Mutating a minibinder against a DUF3168 domain-containing protein

Target, a DUF3168 domain-containing protein from Paenibacillus (possibly one domain of it): MSVEQLRGQIIRALEQYYPEVPVYDGGEEPGEAYFYPGLISATYDRQREGRYMAIYRFGIRYKKASLLEGEHCADGLSEALAMMQGEAGAYRIVRQAWEAGAAEEGPLFTADFMLYLQSERTEAQKIARMSGGERLK

Starting binder, 87 residues: SFDNLDIFAFNEKGELDMSEEEIERVAREAFEKGGWVKKEGIKFGLPAYTYEYETDDYELTLLQFIDEDGNPNPEYPNPVLDIFKKR

This is the structural model for those sequences.
């Protein structure tokens, strides 16, 4: 699973659970309150035999939200991500936190996703073996 | 079901493909028997206890992030269990 795939799943969960709140993913900033998801950090740990695990910390900033709007969505964001986790299977959410932000930033919800990284070398080796034996167009 | 425990379970091919029934049986037996080998170290740049348990068919690792006093880290309160099927 890639960071981009994880971001996409987070966006879909936000759209499903909060269909009236725009999700910003680039372009012109909405004039109303909106969610702004982004990767905050990635930490890696080497496992046995060339396997790696990662903890991806994603943040969901609730920009232009009132104080009450921000506070009211904390549990809802936790629930939205929990529903996403039950469907995906490839990762575990190992931490969630809500922080009131500075007034101009809005509140921040963070979630840490723990997952095993897929080896790109192994996929290239599989493709090479297939190419040697069964190529058709 | 194991509330407040995050589980990764790998079949003998190294795939995240183990039935919930097998996971529950293996985990319950390991927790009931005890005898895990405790180690202290750094995981993901954080202090942690790791507990290792092995049978003929499985290797299990339980990861618990800790604070400076050895208590569960409140930022990562749930342990993480890895189950690796050998054969």
């Amino acid at each position: 699973m890639s960071v981009e795939q994880l971001r996409g799943q987070i966006i879909r969960a936000l759209e499903q659970y909060y269909p009236e709140v725009p999700v910003y993913d680039g372009g012109e900033e909405p004039g109303e309150a909106y969610f702004y998801p982004g990767l905050i950090s990635a930490t890696y740990d080497r496992q046995r035999e060339g396997r790696y695990m990662a903890i991806y910390r994603f943040g969901i900033r609730y920009k232009k939200a009132s104080l009450l709007e921000g506070e009211h969505c904390a549990d809802g964001l936790s629930e939205a991500l929990a529903m996403m986790q039950g469907e995906a299977g490839a990762y575990r959410i190992v931490r969630q936190a809500w922080e009131a932000g500075a007034a101009e930033e809005g509140p921040l919800f963070t979630a840490d996703f723990m997952l095993y990284l897929q080896s790109e070398r192994t996929e290239a080796q599989k493709i090479a073996r297939m190419s040697g034996g069964e190529r058709l167009k | 079901s194991f509330d407040n425990l995050d589980i990764f379970a790998f079949n003998e091919k190294g795939e995240l493909d183990m039935s919930e029934e097998e996971i529950e049986r293996v985990a319950r037996e390991a927790f009931e028997k005890g005898g895990w080998v405790k180690k202290e170290g750094i995981k993901f740049g954080l202090p942690a206890y790791t507990y290792e348990y092995e049978t003929d068919d499985y290797e299990l690792t339980l990861l618990q992030f800790i604070d400076e006093d050895g208590n569960p880290n409140p930022e990562y309160p749930n342990p993480v269990l890895d189950i690796f099927k050998k054969r």

The site lies mainly on the target's β-strands. Nonpolar and aromatic target residues, including M53, I55, V94, M114 and Y116, share this surface with the charged D45, R48, R51, R57, R92, R95 and D112. No affinity experiment supports what follows: structures and outcomes alike are computed predictions. Mutations are always in the binder, and each mutant is made from and compared with the current lead, initially the starting design.

1. F10→Y + I42→V. In strand 1, F10 rests against target Y116; in strand 2, I42 grazes target D45. Under these mutations, predicted binding is essentially unaffected, and neither is kept. The new hydroxyl lets Y10 hydrogen-bond to target R48 and Y116, while V42 remains marginal. The added bonds may only repay the cost of removing water from the polar groups.

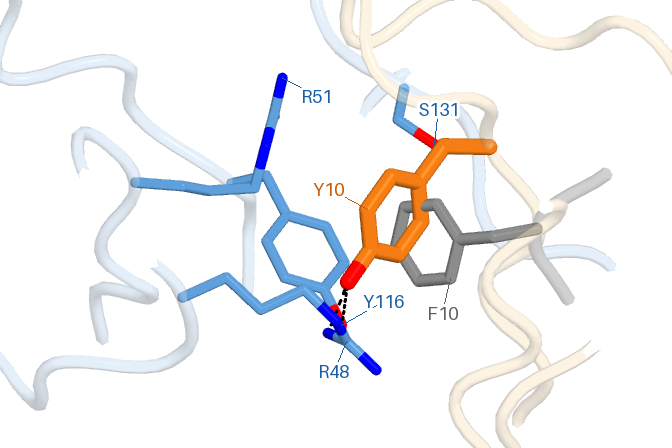
F10→Y near target R48, R51 and Y116, with the old side chain gray, the new one orange and target residues blue. Throughout, dashed lines are the polar contacts of just the one model drawn; some don't hold up in repeat predictions, and the text doesn't count them.

2. F44→M + L63→Y + F84→T. Loop residue F44 nestles among target T43, Y44, D45, M53, A54, I55 and M114. L63 in strand 4 brushes target M114, and F84 in strand 5 lies against target R51. The computed verdict is reduced binding, so the current lead stands. M44 loses target M114 and a backbone hydrogen bond to target D45. That loss may outweigh new hydrogen bonds from Y63 to target Y116 and from T84 to target R51, though no mutation is isolated.

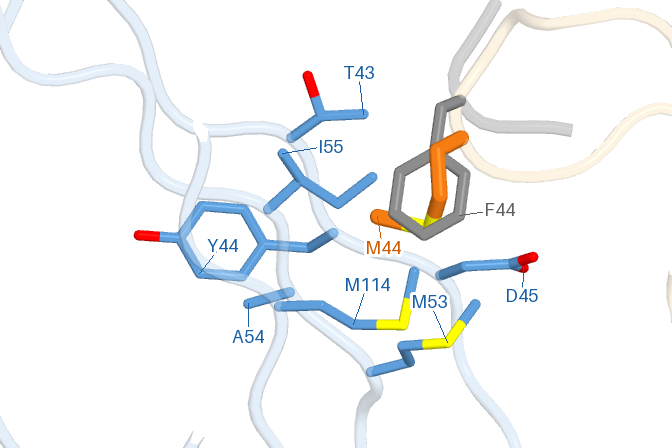
F44→M among target T43, Y44, D45, M53, I55 and M114.

3. D6→S + L16→F + F84→I. D6 in strand 1 leans on target R92, loop residue L16 skims target G89, and F84 meets target R51. With these mutations, the binder is predicted to rank alongside the current lead, which is retained. The binder shifts, F16 reaches target A88, and S6 and I84 keep the old partners. Neither the charge at 6 nor the ring at 84 appears essential.

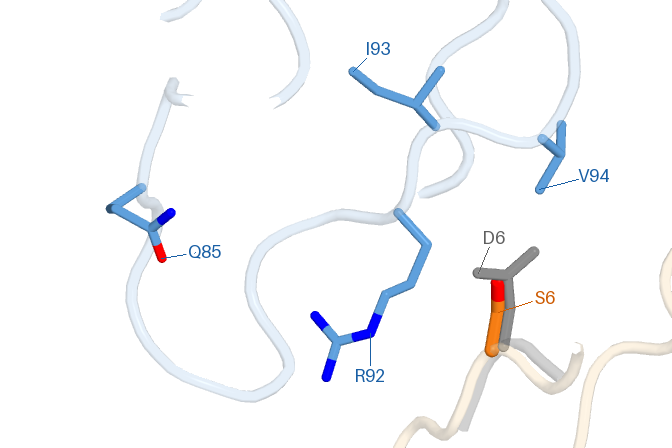
D6→S beside target R92, I93 and V94.

4. F8→N + K43→Q + F84→Y. F8 in strand 1 sits among target M53, Y91, R92, M114, L115 and Y116. K43 in strand 2 forms a salt bridge with target D45, and F84 touches target R51. For this mutant, predicted affinity declines sharply, and it is discarded. No reliable complex emerges. A small polar amide plausibly cannot replace the ring at 8, although the lost charge at 43 or the added hydroxyl at 84 may contribute.

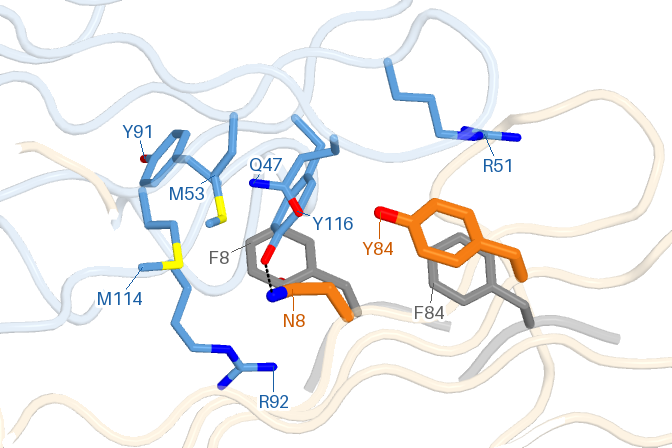
F8→N and F84→Y with target R51, M53, Y91, R92, M114 and Y116.

5. Here E59→D + E75→W is examined. E59 in strand 4 and E75 in a loop form salt bridges with target R48 and R95, respectively. Modelled binding is diminished, and the pair is dropped. The binder cannot be placed with confidence, so its contacts are unknown. A shorter acid might sit poorly, or the bulky tryptophan might not fit.

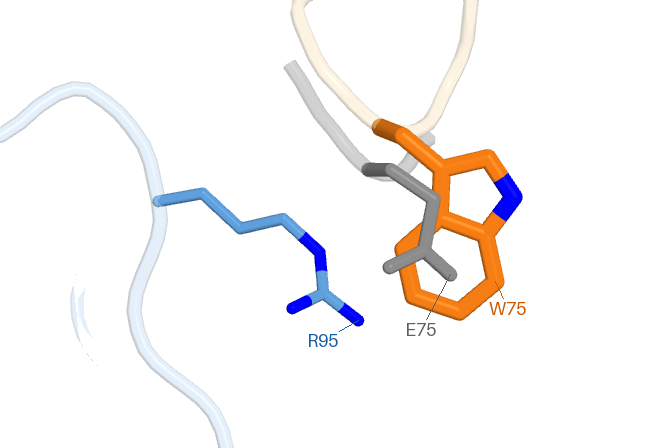
E75→W beside target R95.

6. I7→V + F10→Q + S19→T. I7 in strand 1 makes a backbone hydrogen bond to target R92, F10 contacts target Y116, and loop residue S19 has no lasting partner. Under these mutations, predicted binding is better, and the mutant becomes the current lead. The binder repositions, with V7 preserving the backbone bond. Q10 still touches target Y116 and hydrogen-bonds to target R51, as does the backbone of binder N11. Engaging this arginine may help, but credit cannot be divided among the mutations.

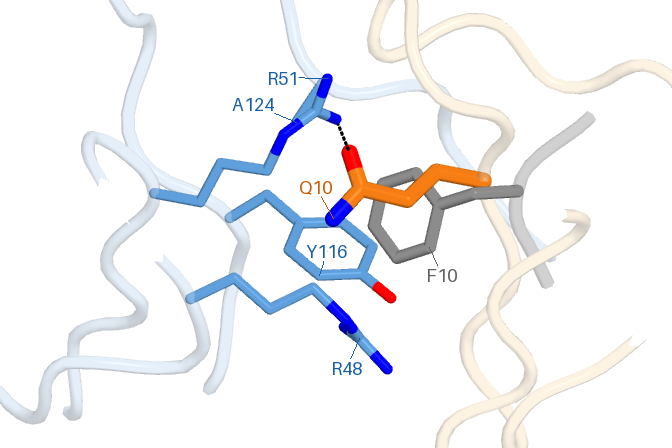
F10→Q near target R48, R51 and Y116, with the two binders superposed.

7. K13→R + G14→E + Y76→Q. Loop residues K13 and G14 only graze target R51. Y76, in another loop, hydrogen-bonds to target R57 and D112 and lies against V94, R95 and D112. The computed verdict is greatly reduced binding, and nothing is kept. There is no trustworthy bound arrangement to inspect. Losing tyrosine is the likeliest cause, since glutamine lacks its broad ring, but the other mutations may share the blame.

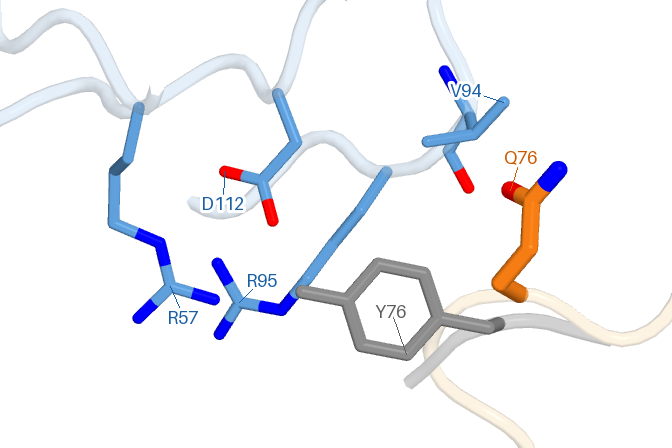
Y76→Q with target R57, V94, R95 and D112, the mutant overlaid on the earlier pose.

8. D3→Q + D6→S + I23→A. Loop residue D3 brushes target R135, D6 contacts target R92, and I23 in helix 1 has no stable target contact. With these mutations, the binder is expected to rank alongside the current lead, which stays. The binder shifts, Q3 has no regular partner, and binder E75 stops packing against target R95. S6 still meets target R92, again suggesting that the acid is dispensable.

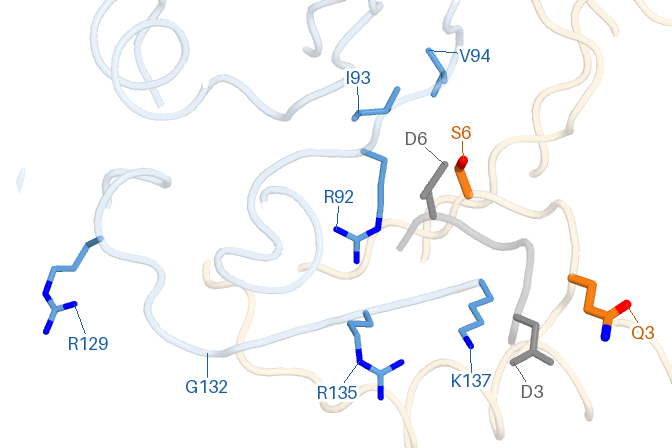
D6→S and D3→Q with target R92, V94, R129 and R135.

9. E15→A + E24→V + F65→W. Loop residue E15 has no consistent partner, E24 in helix 1 skims target L136 and K137, and F65 in strand 4 just reaches target I55. For this mutant, predicted affinity declines, and it is set aside. In a shifted complex, A15 meets target Y116, W65 presses on target I55, and V24 is disengaged. These contacts do not explain the decline.

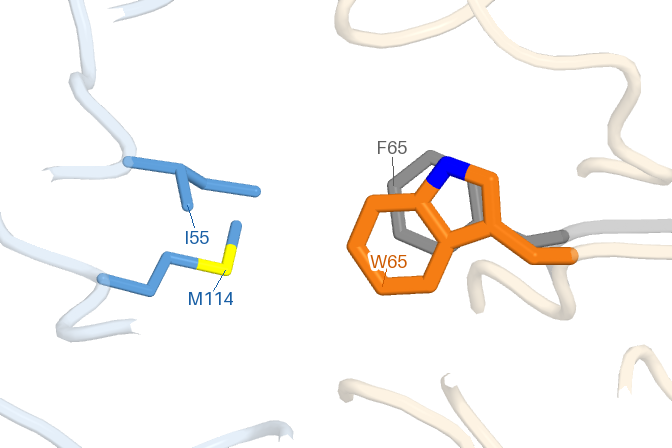
F65→W beside target I55 and M114.

10. Here D6→H + Y51→S is examined. D6 lies against target R92, while Y51 in strand 3 makes no sustained target contact. Modelled binding is enhanced, and both mutations enter the current lead. The binder moves and H6 spans target R92 and V94, although binder N11 loses its bond to target R51. Since the serine mutants at 6 brought no gain, the ring's reach is a likelier explanation than removal of charge. An indirect effect of S51 remains possible.

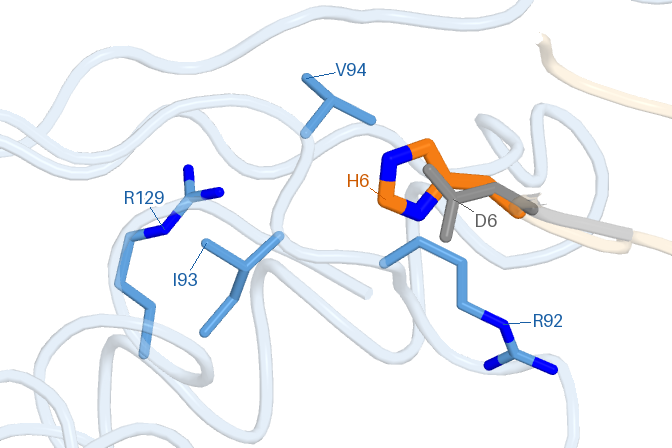
D6→H beside target R92, I93 and V94.

11. Q10→F + E59→I. Q10 hydrogen-bonds to target R51 and touches Y116, and E59 pairs with target R48. Under these mutations, predicted binding is about the same, so neither is adopted. F10 retains target Y116, and I59 rests on target R48. Binder E52 gains a salt bridge to that arginine as binder D82 loses one. The polar contacts here seem replaceable, and glutamine at 10 is apparently not required.

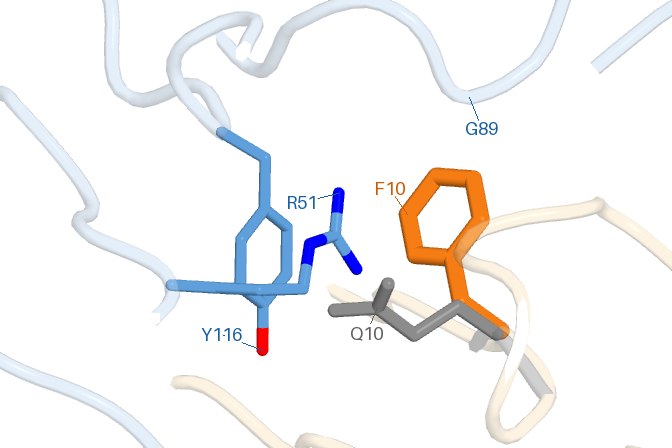
Q10→F near target R51, G89 and Y116, with the two binders superposed.

12. V7→L + E20→R + V80→T. V7 bonds through its backbone to target R92, E20 in helix 1 has no lasting partner, and V80 in strand 5 contacts target M114. The computed verdict is reduced binding, leaving the current lead in place. The partners are unchanged and offer no clear explanation. One possibility is that threonine's hydroxyl is poorly suited to a nonpolar methionine neighbor.

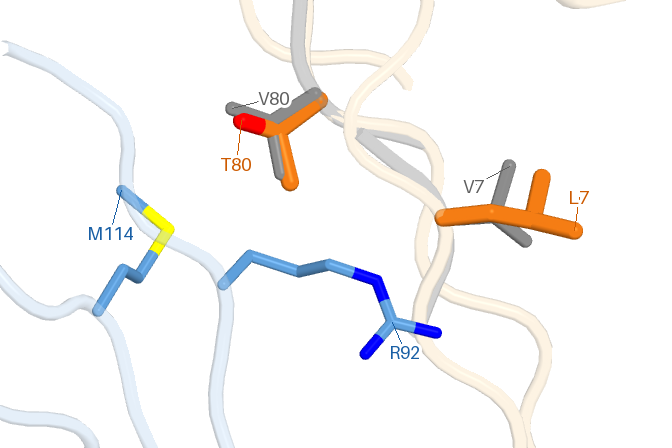
V7→L and V80→T with target R92 and M114.

13. A9→L + K43→H + F84→E. A9 in strand 1 grazes target Y116. K43 pairs with target D45 and hydrogen-bonds to the backbone of target R46, while F84 now leans on target R48. With these mutations, the binder is predicted to rank far below the current lead, and it is discarded. L9 has no stable contact, and H43 has a hydrogen bond to target D45 in place of the salt bridge. E84 forms salt bridges to target R48 and R51, but binder D82 and E12 lose their respective bonds to them. The new charge may simply displace existing interactions while sacrificing nonpolar contact.

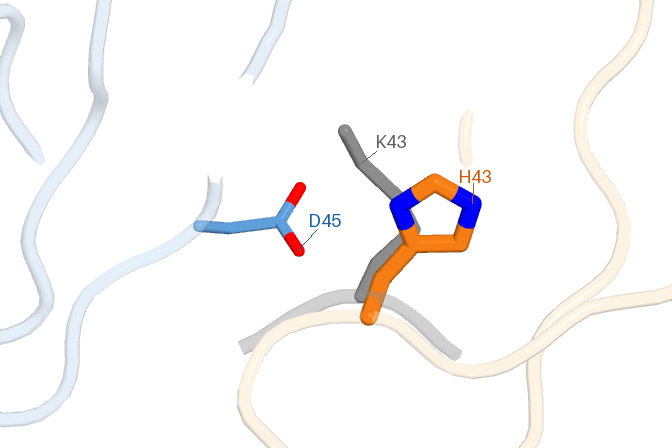
K43→H beside target D45, with the two binders superposed.

14. L16→M + E20→K + F44→L. L16 brushes target A88, E20 has no regular partner, and F44 occupies the patch around target M53, I55 and M114. For this mutant, predicted affinity improves, making it the current lead. L44 preserves all of phenylalanine's contacts, including the backbone bond that the methionine mutant lost. M16 settles against target G89 and A90, and K20 stays free. Binder D82 gains bonds to target Q47 and R51, while binder F8, Q10 and E12 give up some contact. Branched leucine seems to fit the patch, but the gain could equally come from M16.

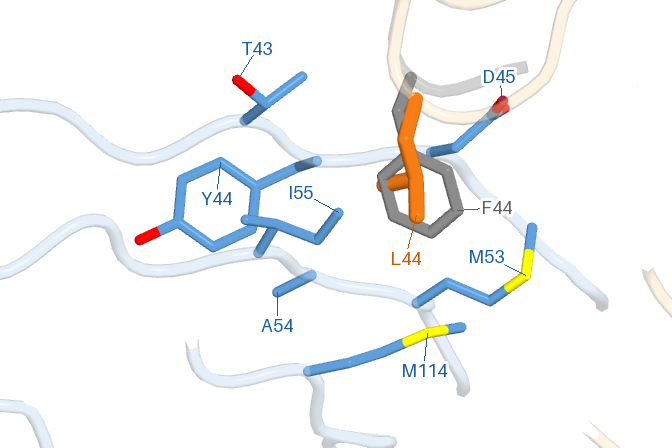
F44→L among target T43, Y44, D45, M53, I55 and M114.

15. Here F8→I + K20→Q + E75→M is examined. F8 contacts target Y91, R92, M114, L115 and Y116, K20 is unengaged, and E75 pairs with target R95. Modelled binding is little affected, and the current lead remains. I8 keeps most of the ring's partners, Q20 reaches target E87, and M75 lies along target R95 without a salt bridge. Binder A9 gains a backbone bond to target G89 as V7 loses its own to target R92. Nonpolar bulk at 8 may therefore matter more than aromaticity.

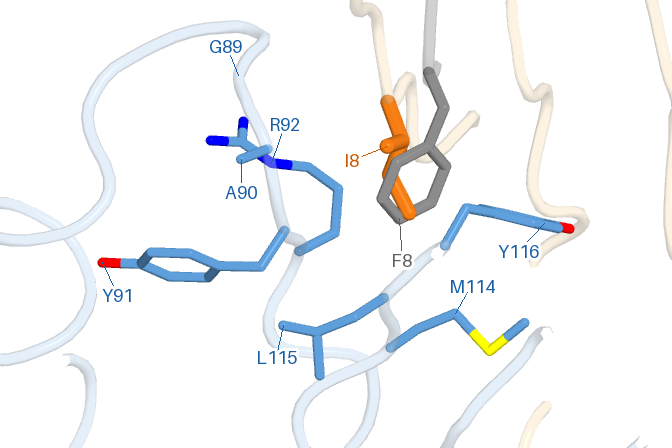
F8→I among target A90, Y91, R92, M114 and Y116.

16. H6→Y + E12→T + Y76→I. H6 covers target R92 and V94, loop residue E12 skims target Q118, and Y76 bridges target R57 and D112. Under these mutations, predicted binding is worse, and none is kept. Y6 and T12 add hydrogen bonds to target I93 and Q118, respectively, but I76 retains only target V94. As with glutamine at 76, losing tyrosine's combined ring and hydroxyl is the probable cost.

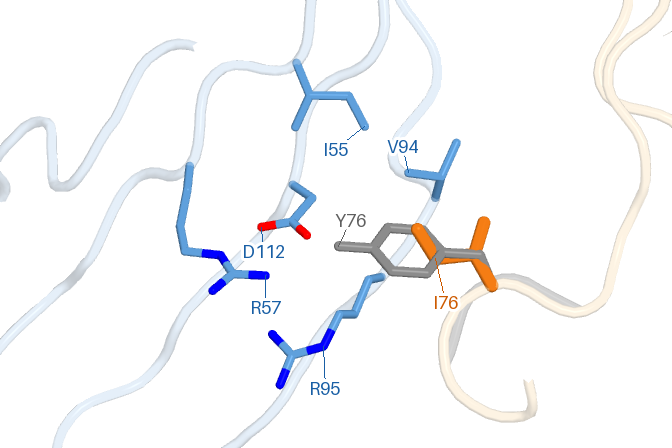
Y76→I with target R57, V94, R95 and D112.

17. G14→P + L63→A + D82→N. G14 grazes target Q118, and L63 lightly contacts target M53 and M114. D82 in strand 5 hydrogen-bonds to target Q47, pairs with R51 and touches Y116. The computed verdict is greatly reduced binding, so the mutant is rejected. P14 and A63 have no lasting partners, N82 keeps only target Y116, and binder Q10 also releases target R51. Neutralizing the aspartate may undo this polar network, though backbone strain from proline or a cavity at 63 could contribute.

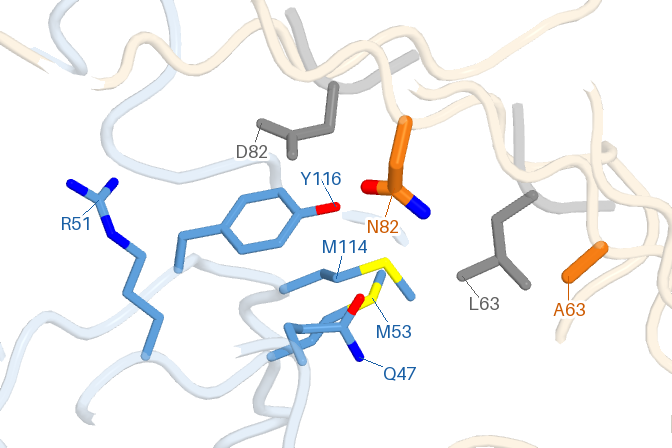
D82→N and L63→A with target Q47, R51, M53, M114 and Y116.

The best design is mutant 14, which carries D6→H + I7→V + F10→Q + L16→M + S19→T + E20→K + F44→L + Y51→S. It is predicted to bind far better than the starting design, and its interface is modelled with confidence.

Final binder: SFDNLHVFAQNEKGEMDMTKEEIERVAREAFEKGGWVKKEGIKLGLPAYTSEYETDDYELTLLQFIDEDGNPNPEYPNPVLDIFKKR

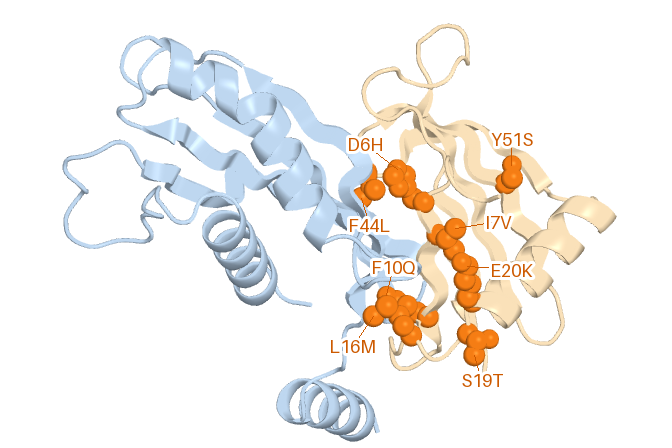
The final complex, with the target pale blue, the binder pale orange and side chains that differ from the start as orange spheres.

Against this target, the predictions favor nonpolar anchors at binder positions 8 and 44, together with tyrosine at 76. Phenylalanine or isoleucine at 8 suits target Y91, M114 and Y116. Leucine or phenylalanine at 44 covers target M53 and I55 while keeping a backbone bond to D45. Tyrosine at 76 both packs against target V94 and R95 and hydrogen-bonds to R57 and D112. Around these anchors, the favored binder has aspartate at 82 facing target Q47 and R51, valine at 80 on target M114, histidine at 6 across target R92 and V94, and methionine at 16 against target G89 and A90. Positions 10, 59 and 75 tolerate some change, and 84 accepts phenylalanine or isoleucine.

The predictions disfavor mutants with a small polar residue at 8, methionine at 44, polar groups at 80 or 84, tryptophan at 65 or 75, or replacements for binder K43, Y76 or D82. Each was tested alongside other mutations, so these cautions are inferences. Overall, the predictions favor preserving the anchors over adding hydrogen bonds or salt bridges around them.